User: What surface does this nanobody cover on its target, an ACT domain-containing protein from the PVC group?

Target: MQFKIEKVDVWMGMAADKPGALGEMLERISKAGAQLEFIFARPAGKDQAVFFLAPVKGTAVLKAARTMGIKKSEQMVSFRIHGPDRAGLGAKIACAMGSEGINISGFSGMTMAKQCLGYMGVNKKDAARAQKILKKILQP

Starting nanobody: QVQLVESGGGLVQAGGSLRLSCAASGFTVSKQNMYWYRQAPGKEREWVAAIYAENGETEYADSVKGRFTISRDNAKNTVYLQMNSLKPEDTAVYYCYVLIDDPYWGQGTQVTVSA

Structure prediction before any mutation:
């Protein structure tokens, strides 16, 4: 298995920073048929959190997202990185981005069955450079 | 820096009208989904209306449909909420809201509807 690198849209929304708020949001979008691979949330001021999710596609899912205040980020893009599970992979990627002056705005990874799936967020202005770096360091 | 400043609130009798303004700086309102929220005493903040960047489409909470109209003036970088047929249950602090890299709120403007 080789690494697959795909530039994907980052979708974002806001929820109250309290118990159960994220779950209510996820339940609503799941009922519309969303099959999310990535969910991340962070605090964003008083009693608020910003959450990020991907993928958001399909007519019913897009309608639900819009009514929930979920939008495609205009400033950020993510790279979906799928491939074999490797020790130190996250550090290798982060160090390579840092050496080129690219700020990573979010970085997640999950491993299952000897595979990893990660999402690395960068500003859209850095996307082309980030993609070249990923292809260079993750080539078979 | 993103800033949102609401104005136009006040005391009005039931059945009356008000127009709220949200002056925006640090971003272009026509390029963002813009929202009005409100918070009544002792209640959670609730969504009222949205105007979407892509096509200027608007959407409203069921409780205000047909009475409230959201609009924008791109030259003034300002979003409006025209509120007609006001009811006492519309009494709240009204907030302008945008989600860019973070959620941004205005300080709010008080609307009080007397019976």
């Amino acid at each position: 298995m080789q690494f697959k690198i795909e530039k994907v849209d980052v979708w974002m929304g806001m929820a109250a920073d309290k118990p159960g708020a994220l779950g209510e949001m996820l339940e609503r979008i799941s009922k519309a048929g969303a099959q999310l691979e990535f969910i991340f949330a962070r605090p964003a001021g008083k009693d608020q959190a910003v959450f990020f999710l991907a993928p958001v596609k399909g007519t019913a899912v897009l309608k639900a997202a819009r009514t929930m205040g979920i939008k495609k980020s205009e400033q950020m893009v993510s790279f979906r990185i799928h491939g074999p599970d490797r020790a130190g992979l996250g550090a290798k990627i982060a160090c390579a981005m840092g050496s080129e002056g690219i700020n990573i705005s979010g970085f997640s990874g999950m491993t299952m069955a000897k595979q990893c799936l990660g999402y690395m967020g960068v500003n859209k202005k850095d996307a082309a450079r980030a993609q070249k770096i990923l292809k260079k360091i993750l080539q078979p | 820096q993103v800033q949102l400043v609401e104005s136009g609130g006040g005391l009005v009798q039931a059945g009356g009208s008000l127009r709220l303004s949200c002056a925006a700086s640090g971003f272009t309102v026509s390029k963002q989904n813009m929202y009005w929220y409100r918070q009544a005493p002792g209640k959670e903040r609730e969504w009222v209306a949205a105007i979407y960047a892509e096509n200027g489409e608007t959407e409203y909470a069921d409780s205000v449909k047909g009475r409230f109209t959201i609009s924008r003036d791109n030259a003034k970088n300002t979003v409006y909420l025209q509120m007609n047929s006001l009811k006492p249950e519309d009494t709240a602090v009204y907030y302008c809201y945008v989600l860019i890299d973070d959620p941004y709120w205005g300080q709010g403007t008080q609307v009080t509807v007397s019976a």

Reply: It covers strand residues, including M12, G13, M14, R42, A44, Q48, V50 and K71, along with the helix around R66 and nearby loops. Numbering is sequential along each chain, with no antibody scheme. All structures and binding effects here are computed, and none has been tested experimentally.

User: In the nanobody's CDR2, E57 forms a salt bridge with target R66. What does E57D do?

Reply: The change is predicted to be tolerated. Aspartate keeps the bridge despite being one carbon shorter, so either acid seems able to reach. The parent sequence, the best so far, stays as it is.

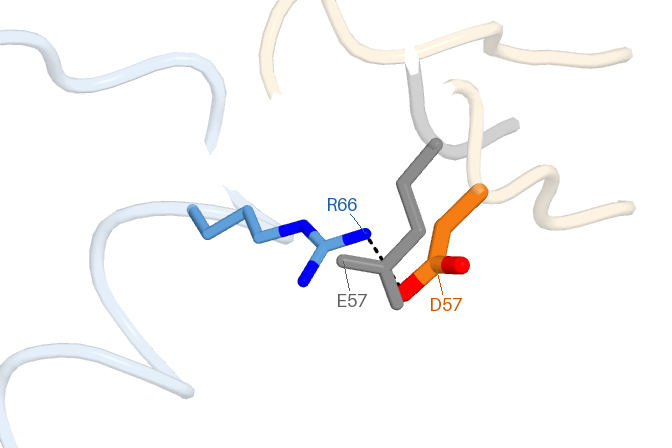
E57D beside target R66, with the old side chain gray, the new one orange and target residues blue. Dashes in these pictures mark polar contacts in a single prediction; some don't hold up in repeat predictions, and the text doesn't count them.

User: What about Y52E/E59Y/L99V/D101Q? On the target, Y52 rests against R66, E59 grazes T67, L99 contacts M12, G13 and K71, and D101 makes a backbone hydrogen bond to R42.

Reply: This variant is predicted to be severely damaging, and no reliable binding arrangement emerges. Losing an aromatic ring and shortening the leucine could both cost packing, but the four changes cannot be separated.

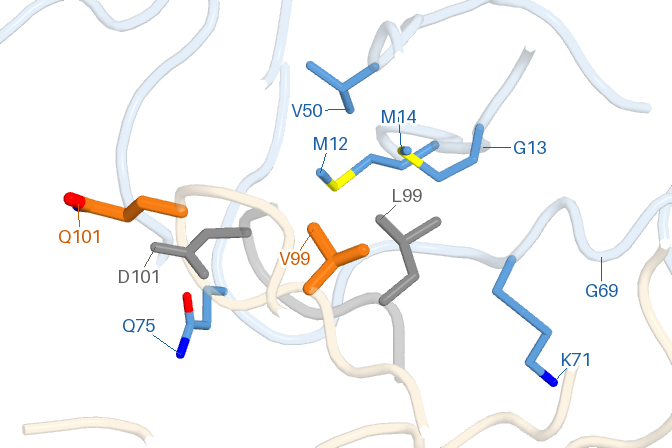
L99V and D101Q near target M12, G13, M14, K71 and Q75.

User: Y35 in CDR1 lies against target G69. How does Y35K fare?

Reply: The prediction is that it is highly damaging, with the nanobody's placement left uncertain. Glycine exposes the target's backbone to a flat neighbor, and a slender lysine may cover it poorly.

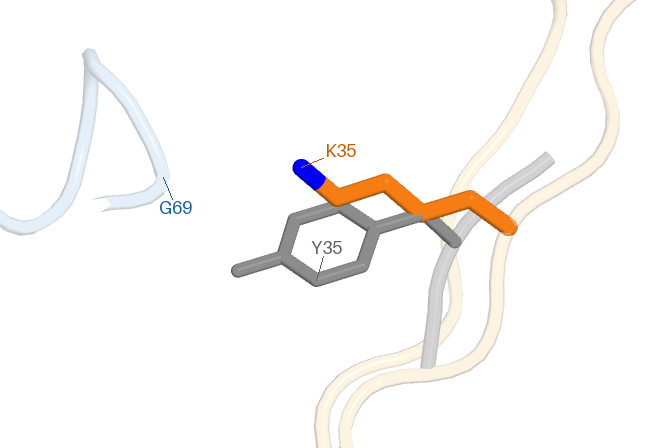
Y35K beside target G69.

User: And Y52W, where the tyrosine leans on target R66?

Reply: It is predicted to be damaging. There is no dependable model of the complex to inspect, though the double ring may be too bulky beside the helix.

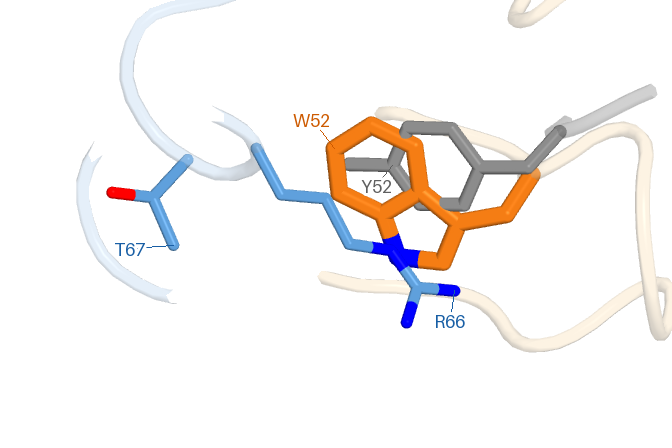
Y52W near target R66 and T67.

User: N55 in CDR2 has no lasting contact with the target. What happens with N55G?

Reply: This one is predicted to be tolerated. Glycine makes no stable contact either, consistent with a position outside the interface. The parent sequence keeps N55.

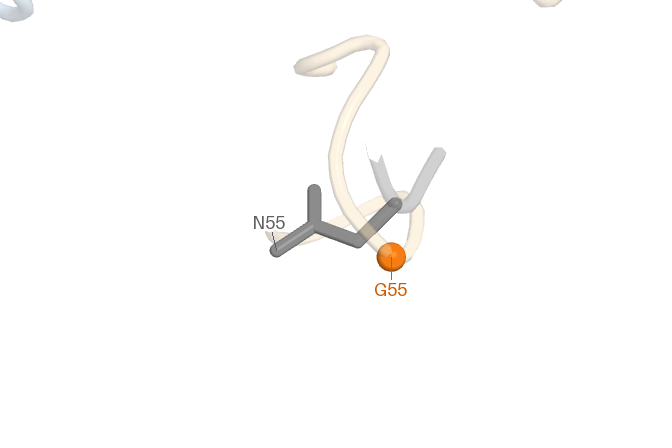
N55G, with no target residue close enough to draw.

User: D101 in CDR3 has that backbone hydrogen bond to target R42. What about D101F?

Reply: Phenylalanine is predicted to be damaging, and the binding mode becomes unclear. A backbone bond needs no particular side chain, so the trouble may be a large nonpolar ring in partly polar surroundings.

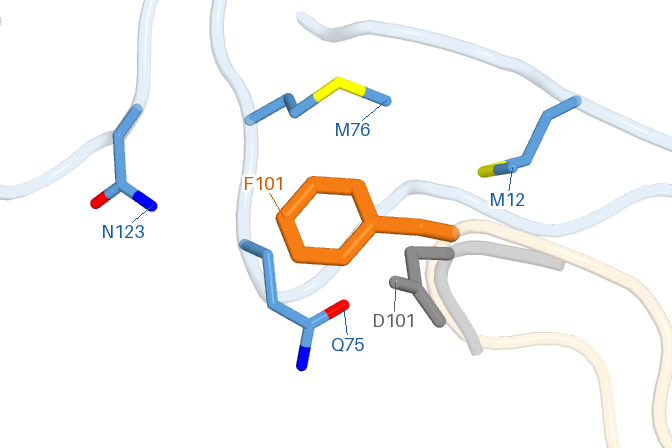
D101F near target M12, Q75, M76 and N123.

User: P103, also in CDR3, nestles among target M14, A44, Q48 and V50. How does P103L do?

Reply: The variant is predicted to be very damaging, with no convincing placement on the target. Leucine is also hydrophobic, so proline's compact shape or its restraint on the loop probably matters.

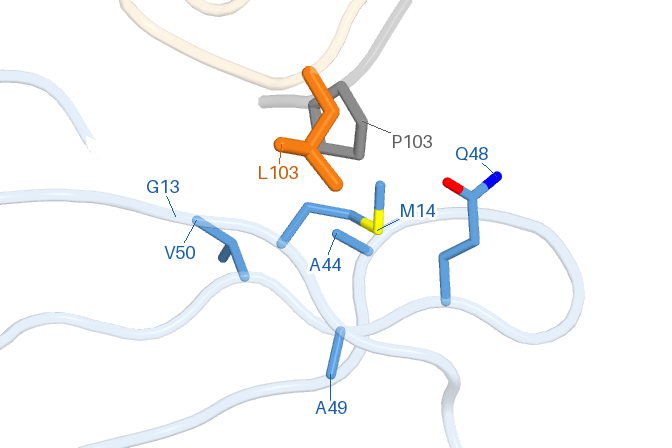
P103L among target M14, A44, Q48 and V50.

User: What about Y52F, which removes the hydroxyl from the ring against target R66?

Reply: It is predicted to be advantageous, and F52 enters the parent sequence. The ring still lies against R66, and framework W47 gains contact with target T67. A small shift in how the nanobody sits on the helix may account for the benefit.

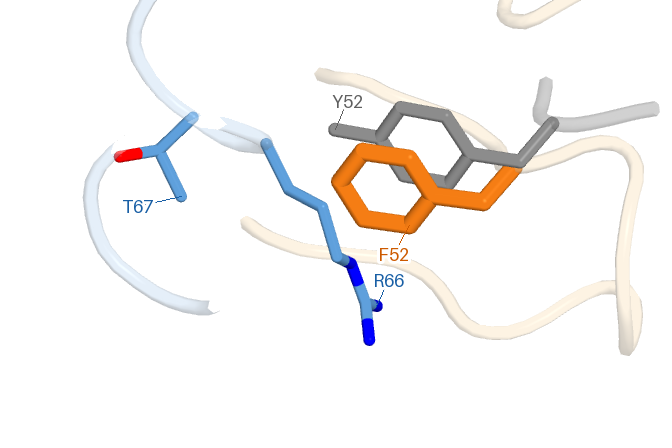
Y52F near target R66 and T67.

User: Y35 now touches target G69 and hydrogen bonds to the backbone of R66. What does Y35R do?

Reply: Arginine is predicted to be tolerated, so the parent sequence keeps Y35. R35 gives up the G69 contact but bonds to the backbone of both R66 and T67, while the nanobody's E59 trades packing against T67 for a hydrogen bond. Positive charge alone is therefore unlikely to explain the lysine result. Arginine's flat, forked tip may be better at reaching backbone carbonyls.

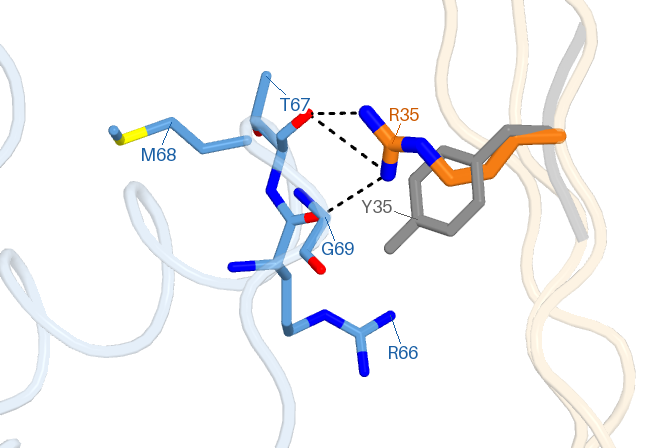
Y35R near target R66, T67, M68 and G69.

User: Consider N33D/Y35R/E57D/D101N. On the target, N33 brushes K71, Y35 meets R66 and G69, E57 pairs with R66, and D101 bonds to R42.

Reply: Together they are predicted to be advantageous, and all four join the parent sequence. The new residues keep those contacts, and N101 adds a hydrogen bond to target Q75, although E59 loses its packing against T67. The added bond may help, as may an acid near K71, but no single change can take the credit.

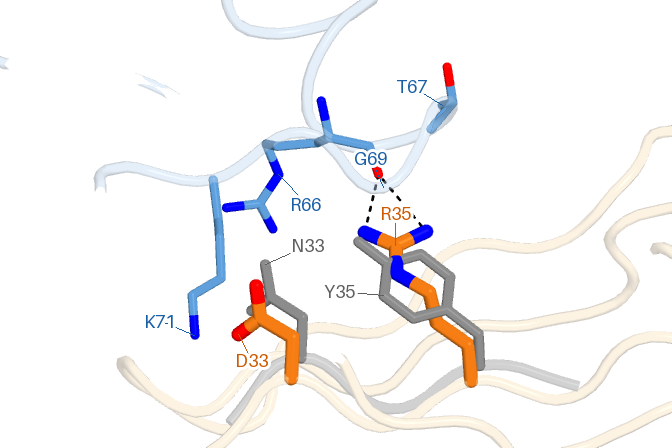
Y35R and N33D near target R66, T67, G69 and K71.

User: L99 in CDR3 sits over target M12 and G13, with a backbone hydrogen bond to K71. How about L99I?

Reply: Small as it looks, the change is predicted to be severely damaging. Isoleucine keeps all of these contacts and also lies against K71, so the contacts do not explain the result. Branching next to the backbone might strain the loop.

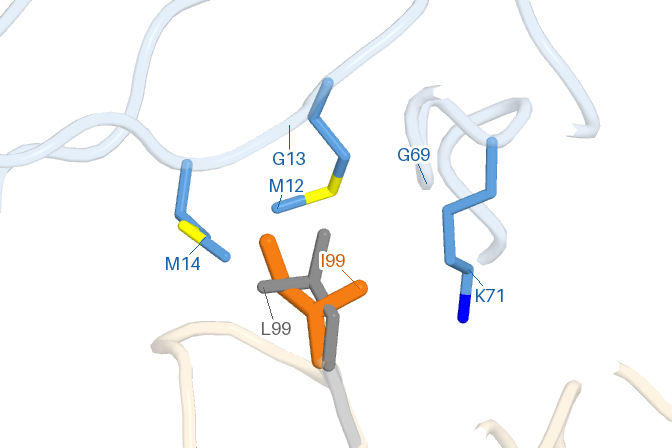
L99I near target M12, G13, M14, G69 and K71.

User: R35 bonds to the backbone of target R66 and touches G69. What about R35W?

Reply: Tryptophan is predicted to be damaging. It retains both contacts and reaches target K71 too, so no lost contact accounts for this. Its rigid bulk may fit less comfortably.

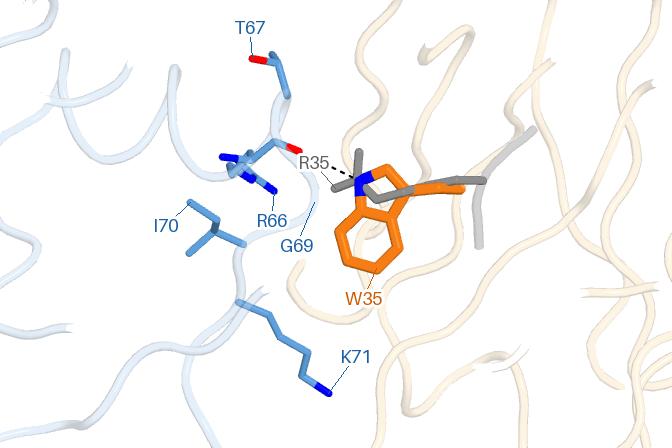
R35W near target R66, T67, G69 and K71.

User: F52 rests against target R66. What happens with F52Y, which restores the starting residue?

Reply: In this setting tyrosine is predicted to be advantageous, and it returns to the parent sequence. Y52 keeps the packing and hydrogen bonds to the backbone of R66. R35 adds a bond to the backbone of target T67, and E59 both touches and bonds to T67. The hydroxyl's value seems to depend on its neighbors, which now include R35 and D57.

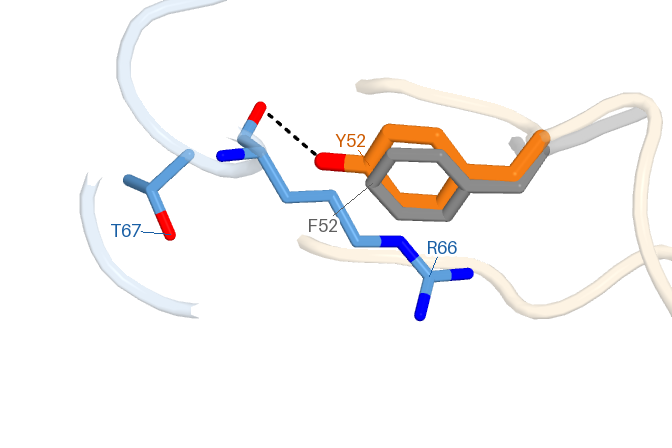
F52Y near target R66 and T67.

User: What about D57R/L99K/I100L/P103R? On the target, D57 pairs with R66, L99 covers M12, G13 and K71, I100 skims M12 and K71, and P103 fits beside M14 and V50.

Reply: The set is predicted to be highly damaging and yields no trustworthy complex. Arginine could repel R66, and two more charges land on a largely nonpolar patch. How much each change contributes is unknown.

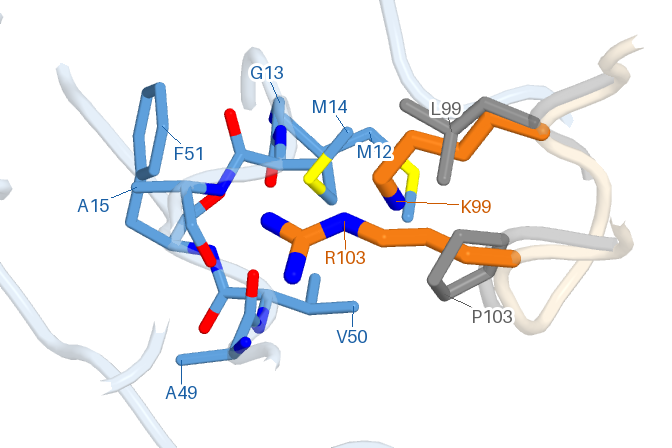
L99K and P103R laid onto the parent sequence's pose, near target M12, G13, M14 and V50.

User: And Y52N/Y97S/L99R/N101I? On the target, Y52 holds R66, Y97 touches M14, L99 covers M12, G13 and K71, and N101 bonds to R42 and Q75.

Reply: These are predicted to be very damaging as a group, leaving the nanobody's position unresolved. Two rings vanish, leucine gives way to a charge, and isoleucine has no side-chain group to bond with Q75. Any of these could be responsible.

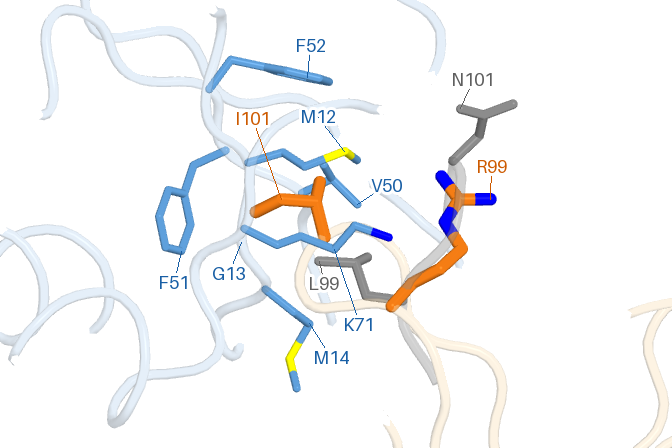
N101I and L99R laid onto the parent sequence's pose, near target M12, M14, V50 and K71.

User: D102 in CDR3 forms a salt bridge with target R42. How does D102S fare?

Reply: The change is predicted to be damaging. Serine loses the bridge and only grazes target A44, suggesting that a small polar group cannot replace the charge.

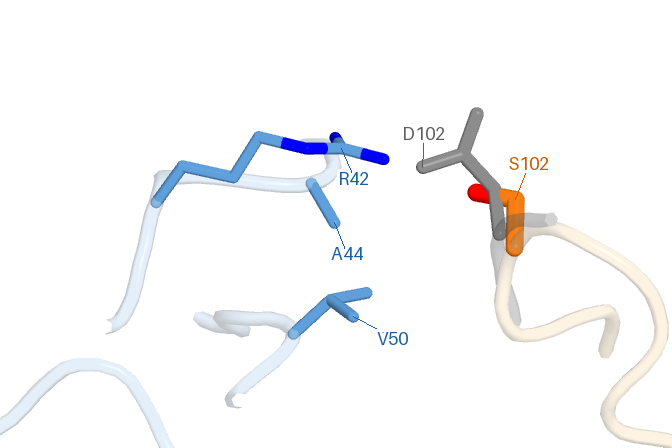
D102S near target R42, A44 and V50.

User: With Y52 back, R35 bonds to the backbone of target R66 and T67. What does R35W do here?

Reply: Now it is predicted to be severely damaging. W35 touches target G69 but makes neither bond. The D57 bridge to R66 and both E59 contacts with T67 also disappear, so arginine seems to support a whole network along the helix.

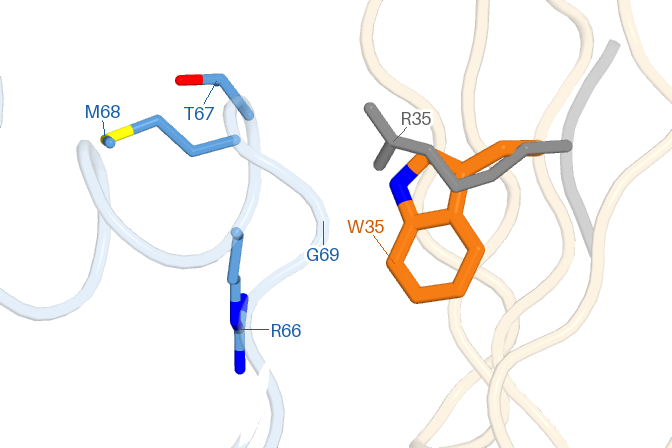
R35W near target R66, T67, M68 and G69.

User: What about D102V, at the aspartate that pairs with target R42?

Reply: Valine is predicted to be damaging. It makes only glancing contact with target A44 and V50, and both the salt bridge and N101's backbone bond to R42 are lost. As with serine, the missing charge is the likely cause.

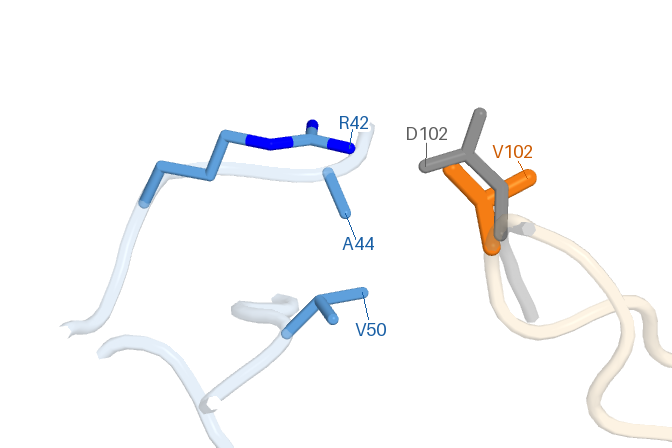
D102V near target R42, A44 and V50.

User: Which design comes out best overall?

Reply: The one carrying N33D/Y35R/E57D/D101N, with Y52 as it began. It is predicted to bind far better than the starting nanobody, though confidence in its modeled interface is only moderate.

Final nanobody: QVQLVESGGGLVQAGGSLRLSCAASGFTVSKQDMRWYRQAPGKEREWVAAIYAENGDTEYADSVKGRFTISRDNAKNTVYLQMNSLKPEDTAVYYCYVLINDPYWGQGTQVTVSA

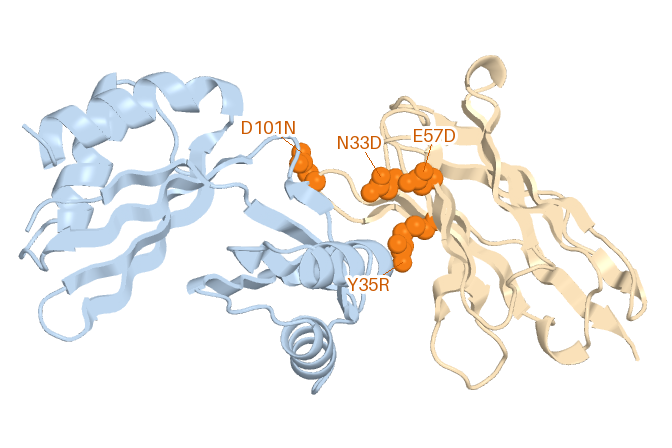
The final complex, with the target pale blue, the nanobody pale orange and side chains that differ from the start as orange spheres.

User: So what does this target want from a binder?

Reply: On the strands, the predictions favor a closely fitted CDR3: L99 over target M12, G13 and K71, and P103 among M14, A44, Q48 and V50. They also favor an acid at 102 for target R42, and N101 suits the space beside Q75.

Along the helix, they favor R35 and Y52 together, bonding to the backbone of target R66 and T67, with an acid at 57 facing R66 and with W47 and E59 against T67. The modeled interface also includes nanobody residues that were never changed alone: Y97 and W105 against target M14, Q32 bonded to K71 and E74, and E44 paired with K18.

The predictions argue against tryptophan at 35 or 52, lysine at 35, phenylalanine at 101 and losing the charge at 102. Even isoleucine at 99 or leucine at 103 fares badly, so shape appears to matter there as well as hydrophobicity.